The binder covers a mostly helical face of a HigA family addiction module antidote protein, made up of a glutamate-rich helix, a neighbouring helix with several hydrophobic side chains, and a short stretch of loop.

Target sequence: MSSITTEGEQMRIHSPSHPGELLGEELEERGIALAQVARDLRVSRPTISGIVNGHKPITAEMAVRIGHYIGNGPDIWLKMQASYDLARASKQMKAELRNLPTADARA

Starting design, an 82-residue minibinder: MEELEMSERVVQRFKSVAETNAGDPDIMEFIFDLAYRAFERRYEYALKHGASDEELEEIVREYLDLARELFEIYEEALKELQ

Co-folded model of the target and the binder:
Amino acid sequence: MSSITTEGEQMRIHSPSHPGELLGEELEERGIALAQVARDLRVSRPTISGIVNGHKPITAEMAVRIGHYIGNGPDIWLKMQASYDLARASKQMKAELRNLPTADARA
Amino acid sequence: MEELEMSERVVQRFKSVAETNAGDPDIMEFIFDLAYRAFERRYEYALKHGASDEELEEIVREYLDLARELFEIYEEALKELQ
Repeated sequence: MSSITTEGEQMRIHSPSHPGELLGEELEERGIALAQVARDLRVSRPTISGIVNGHKPITAEMAVRIGHYIGNGPDIWLKMQASYDLARASKQMKAELRNLPTADARA
Repeated sequence: MEELEMSERVVQRFKSVAETNAGDPDIMEFIFDLAYRAFERRYEYALKHGASDEELEEIVREYLDLARELFEIYEEALKELQ
């Protein structure tokens, strides 16, 4: 991703945003309070709040619930979560990966 | 002034999610649509609460800048996939 490798200009500012924050924006645009979402989806308030605030992952089950609720299906939510997780893990493991062999080099 | 700060946060949120998902047209369509609806709501709120012409023009310019940047992110990702 070119934005990740931009000459250090926005690394602190452009850290990946959790996809739950987009869910939060969507709920604001629809005028739906988190308490109502929790009731409608039969999930706890801390669970939905944690997702919207970026503290909890959107699991496959939650992607199904959210995708049904919003009407855009589960795939979009799960894919965004996977992309976020991958970007975050890649950053965290960058130095360690330099010390790990690849399968081709193991020979 | 407060709307400017909130607009900047919203812009970074849209750009950040777009940058990690730009190769997926369904995700990008969702992002474009949500960004437009967020802009529309902010514009209508500002108009309803007596924003000056200059404030309204700034809200429009912020959206147009975001839309352009989202298109650039999407186009760049499509080149990498093609």

Every structure and binding outcome here is computed, and none has been measured. Each variant is one binder mutation made on the reference, meaning the best design so far.

## Variant 1: R41K

The model suggests that R41K leaves affinity about where it was. R41, on binder helix 2, forms salt bridges with target E28 and E29. Lysine gives these up but still lies against E29 and hydrogen bonds to the backbone of E28, apparently a fair trade. The reference keeps R41.

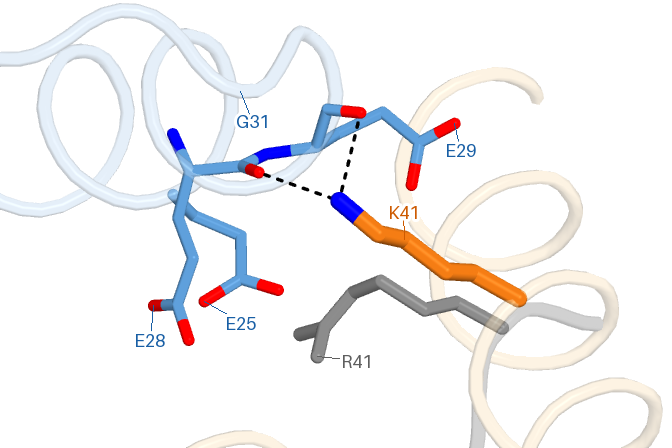
R41K near target E28 and E29, with the old side chain in gray, the new one in orange and target residues in blue. Each close-up shows one of several predicted models, with close polar atoms joined by dashes; the text counts only contacts that most of the models share.

## Variant 2: N21L

The binder bearing N21L is predicted to underperform the reference. N21, on helix 1, touches target M80 and hydrogen bonds to target S83. Leucine contacts both and adds Y84, but its side chain cannot hydrogen bond, which may be the cost. Binder I27 also loses touch with target I76.

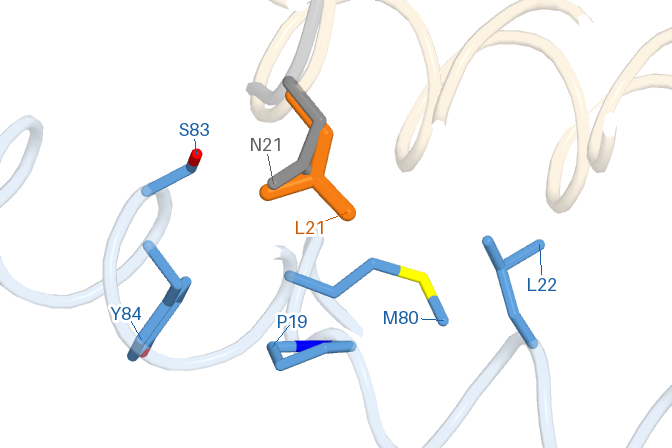
N21L beside target M80, S83 and Y84, with the old binder laid onto the new pose.

## Variant 3: N21W

The N21W variant is a worse binder than the reference in the prediction. Tryptophan spreads across target S17, H18, P19, L22 and M80 and hydrogen bonds to the M80 backbone. Like leucine, though, it loses the bond to S83, so that small polar contact seems worth more than extra bulk. N21 stays.

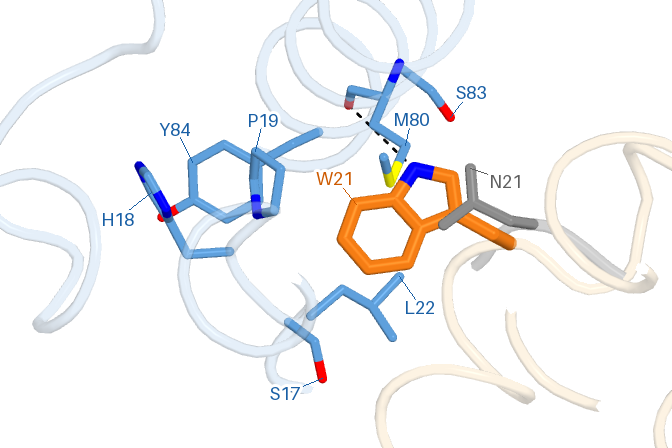
N21W among target S17, H18, P19, L22, M80 and S83.

## Variant 4: I27M

Carrying I27M, the binder is expected to bind far worse than the reference. I27, on helix 2, nestles against target I76, K79 and M80. With methionine the model cannot place the binder reliably, so there are no new contacts to interpret. Possibly this spot needs the compact, branched shape of isoleucine, which is retained.

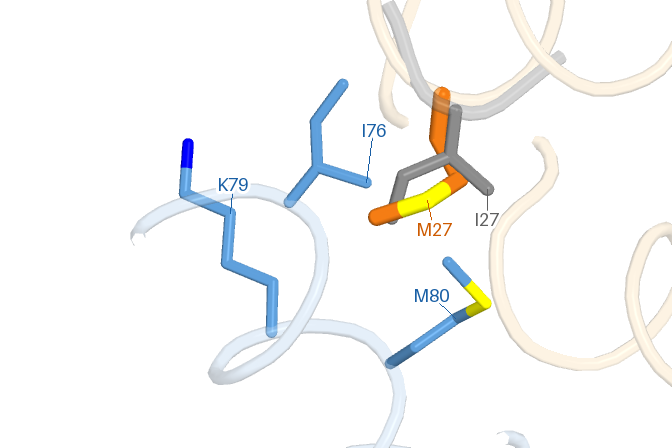
I27M with target I76, K79 and M80.

## Variant 5: V10S

The model suggests that V10S raises affinity. V10, on helix 1, only grazes target E25, whereas serine hydrogen bonds to it. A hydroxyl is a more natural partner for a carboxylate than valine's methyl groups, which plausibly explains the gain. V10S joins the reference.

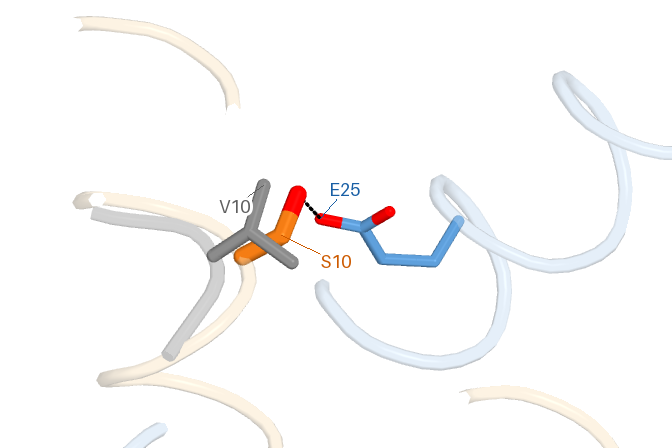
V10S next to target E25.

## Variant 6: F30Y

With F30Y, the binder is predicted to outperform the reference. F30, on helix 2, sits among target L22, E26, I76, W77 and M80. Tyrosine keeps all of these but M80 and adds a hydrogen bond to E26. It seems to suit a hydrophobic site with an acidic rim, although contacts also change elsewhere, including a new salt bridge from binder D26 to target K79. F30Y is carried forward.

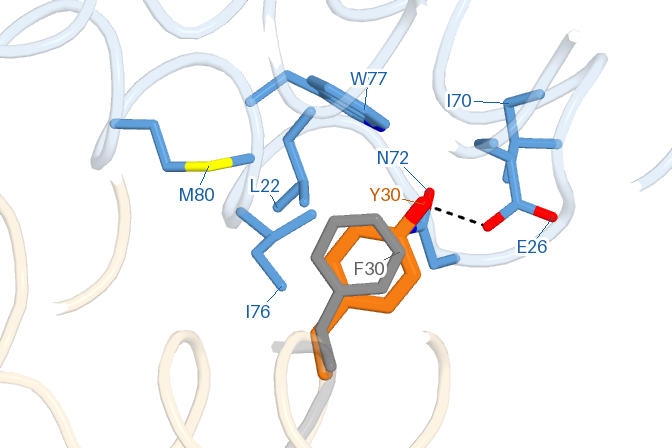
F30Y among target L22, E26, I76, W77 and M80.

## Variant 7: R37A

R37A makes a worse binder than the reference, by prediction. R37, on helix 2, forms a salt bridge with target E26 while sitting close to the like-charged target R30. Alanine removes both interactions and merely brushes target E29. The salt bridge evidently outweighs any repulsion, and R37 stays.

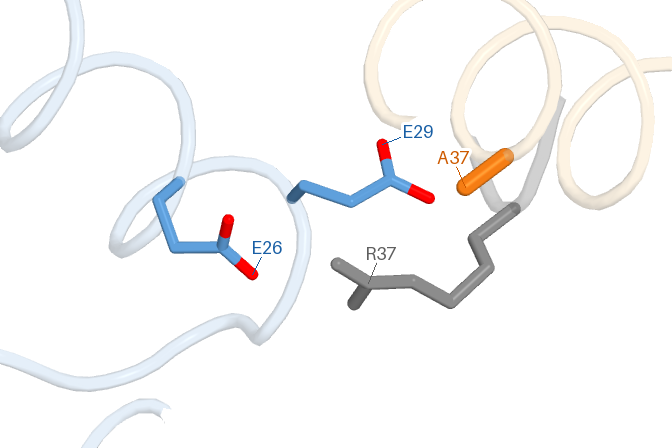
R37A near target E26 and E29.

## Variant 8: L34M

Carrying L34M, the binder is modelled as binding worse than the reference. L34, on helix 2, rests against target L22, E25, E26 and E29. Methionine misses E29, and binder Y30 loses its packing against target E26. Branched leucine probably fills this space better than a flexible, unbranched chain, and it is kept.

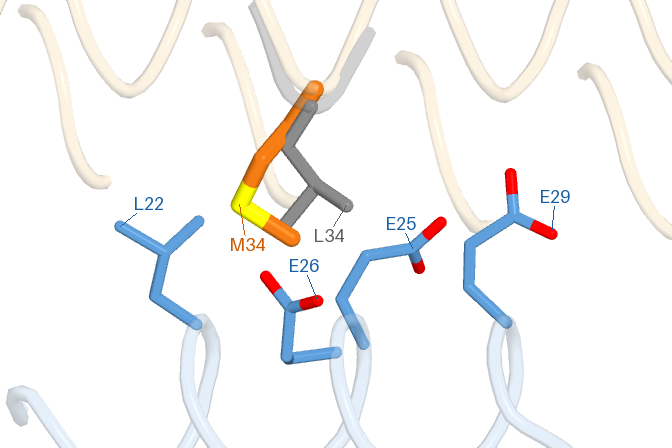
L34M against target L22, E25, E26 and E29.

## Variant 9: Y30M

The model suggests that Y30M leaves affinity far lower than before. Methionine reaches target L22, N72, I76 and M80, but loses tyrosine's contact with W77 and both its packing and its hydrogen bond with E26. Hydrophobicity alone does not appear to replace the ring, so Y30 stays.

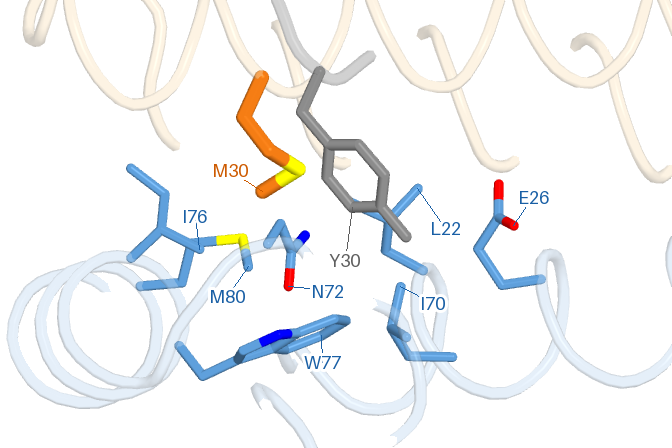
Y30M among target L22, E26, N72, I76, W77 and M80.

## Variant 10: D26E

The binder bearing D26E is predicted to perform like the reference. Binder D26, on helix 2, forms a salt bridge with target K79, and the longer glutamate does the same. Either acid seems able to reach the flexible lysine. The reference keeps D26.

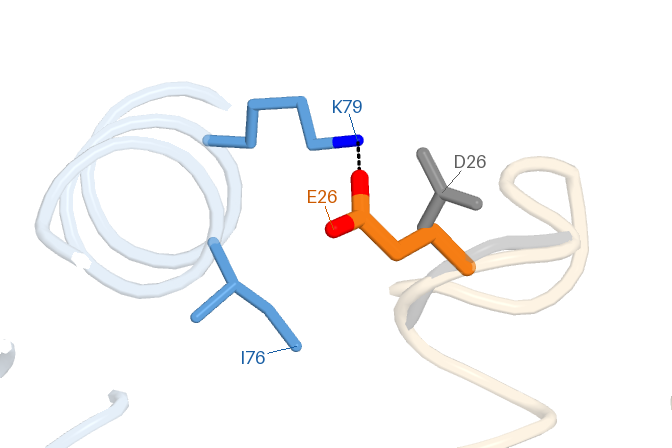
D26E near target I76 and K79.

## Variant 11: R13I

The R13I variant is a better binder than the reference in the model. R13, on helix 1, lies along target E21 and E25 and forms a salt bridge with E25. Isoleucine loses that bridge, but keeps both packing contacts and adds target L22. Meanwhile binder R9 pairs with target E21 and binder S16 regains contacts with target S17, while the bridge from binder D26 to target K79 goes. Better hydrophobic cover of L22 is a plausible reason for the gain, perhaps helped by these rearrangements. R13I enters the reference.

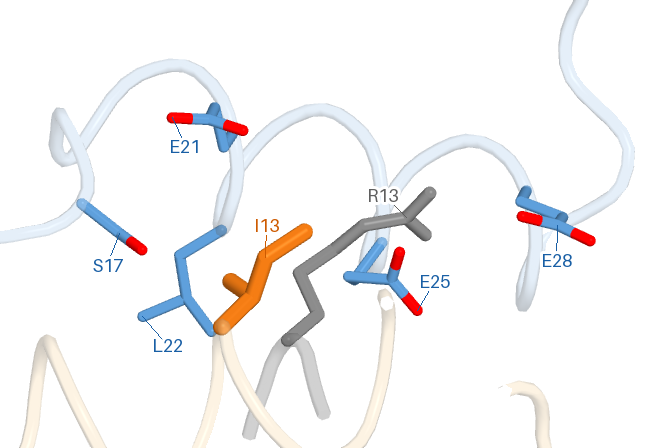
R13I over target E21, L22 and E25.

## Variant 12: Y30V

Carrying Y30V, the binder is expected to bind far worse than the reference. Valine touches only target N72 and I76, leaving L22, E26 and W77 without the ring. Binder L34 also loses contacts, and the salt bridge from binder R37 to target E26 breaks. Valine is probably too small to span the site, and Y30 is retained.

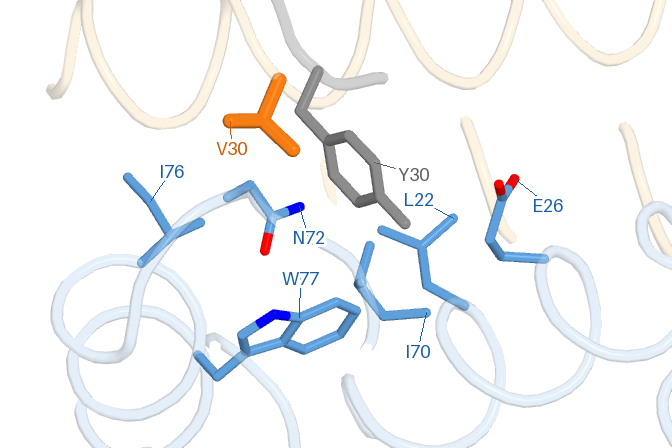
Y30V with target L22, E26, N72, I76 and W77.

## Variant 13: A38M

The model suggests that A38M leaves affinity essentially unchanged. A38, on helix 2, hardly reaches target E29, while methionine makes fuller contact with it. A greasy side chain against a charged residue at the edge of the site presumably earns little. A38 stays.

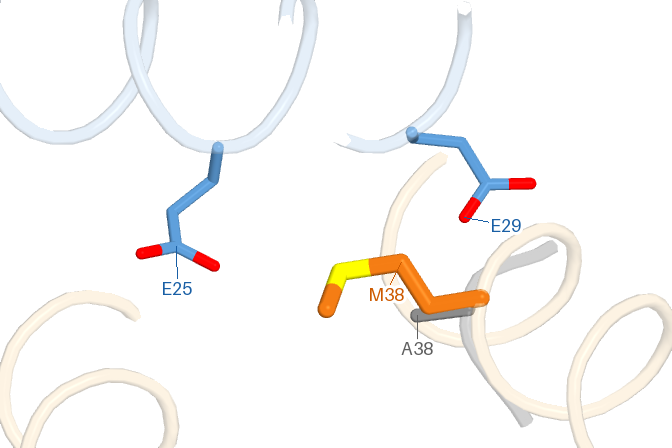
A38M near target E25 and E29.

## Variant 14: F14I

With F14I, the binder's predicted performance matches the reference. F14, on helix 1, leans against target L22, which isoleucine only skims, and binder L34 loses contact with target E25. This ring seems dispensable, perhaps because other binder residues also cover L22. The reference keeps F14.

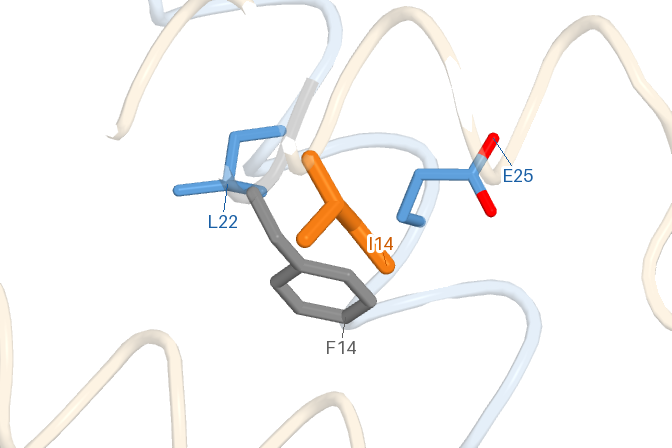
F14I near target L22 and E25.

## Variant 15: Y30K

The Y30K variant is predicted to be a far worse binder than the reference. Of tyrosine's target contacts, lysine retains only I76, and it makes no salt bridge with E26. The binder shifts on the target, and binder D24 loses its bridge to target K79. A charge in a largely hydrophobic site may hurt, but the methionine and valine results point to the missing ring as the shared problem. Y30 stays.

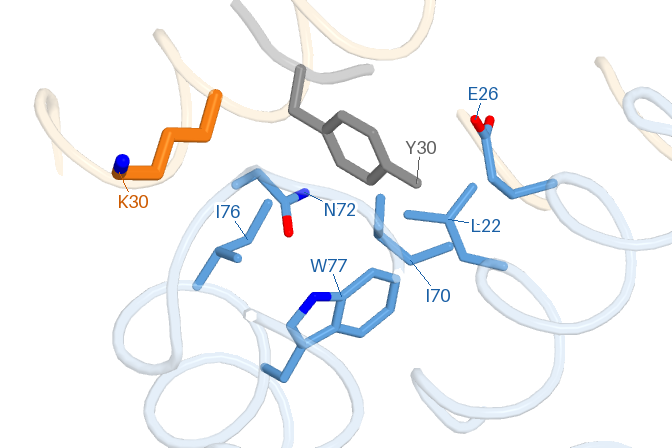
Y30K with target L22, E26, I76 and W77.

## Variant 16: I31F

Carrying I31F, the binder is modelled as binding far worse than the reference. I31, on helix 2, makes only glancing contact with target L22. Phenylalanine presses against target L22 and M80, while binder V17 loses L22 and binder L34 loses target E25. Crowding is possible, but the contacts do not clearly explain so large a drop. I31 is kept.

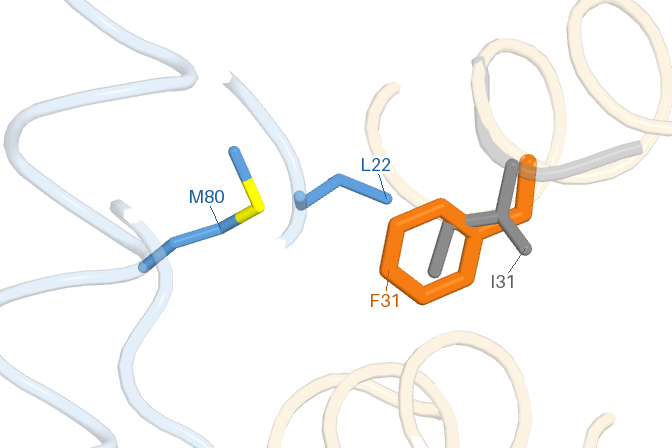
I31F beside target L22 and M80.

## What the target wants

The best design is V10S/R13I/F30Y. It is predicted to bind far better than the starting design, with a confidently modelled interface.

Final sequence: MEELEMSERSVQIFKSVAETNAGDPDIMEYIFDLAYRAFERRYEYALKHGASDEELEEIVREYLDLARELFEIYEEALKELQ

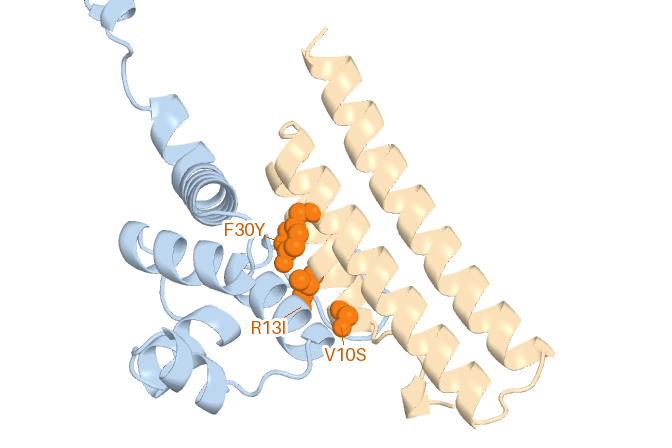
The whole final complex, with the target in pale blue, the binder in pale orange and the side chains changed by V10S/R13I/F30Y as orange spheres.

The predictions favor well-fitted hydrophobic side chains over target L22, I76, W77 and M80. Binder position 30 wants an aromatic ring, preferably tyrosine, which also hydrogen bonds to target E26. Branched aliphatic residues surround it, with isoleucine at binder positions 13, 27 and 31 and leucine at 34.

Around that core, the predictions favor specific polar pairs: binder S10 with target E25, binder N21 with target S83, and binder R37 with target E26. Binder positions 14, 26, 38 and 41 each tolerate the one substitution tried.

On this evidence, the changes to avoid are removing the ring at binder position 30, putting methionine at 27 or 34, adding bulk at 31, and giving up the polar contacts at 21 or 37. Extra contact alone does not bring higher predicted affinity, since the larger side chains at 21, 31 and 38 all touch more of the target and none improves the design.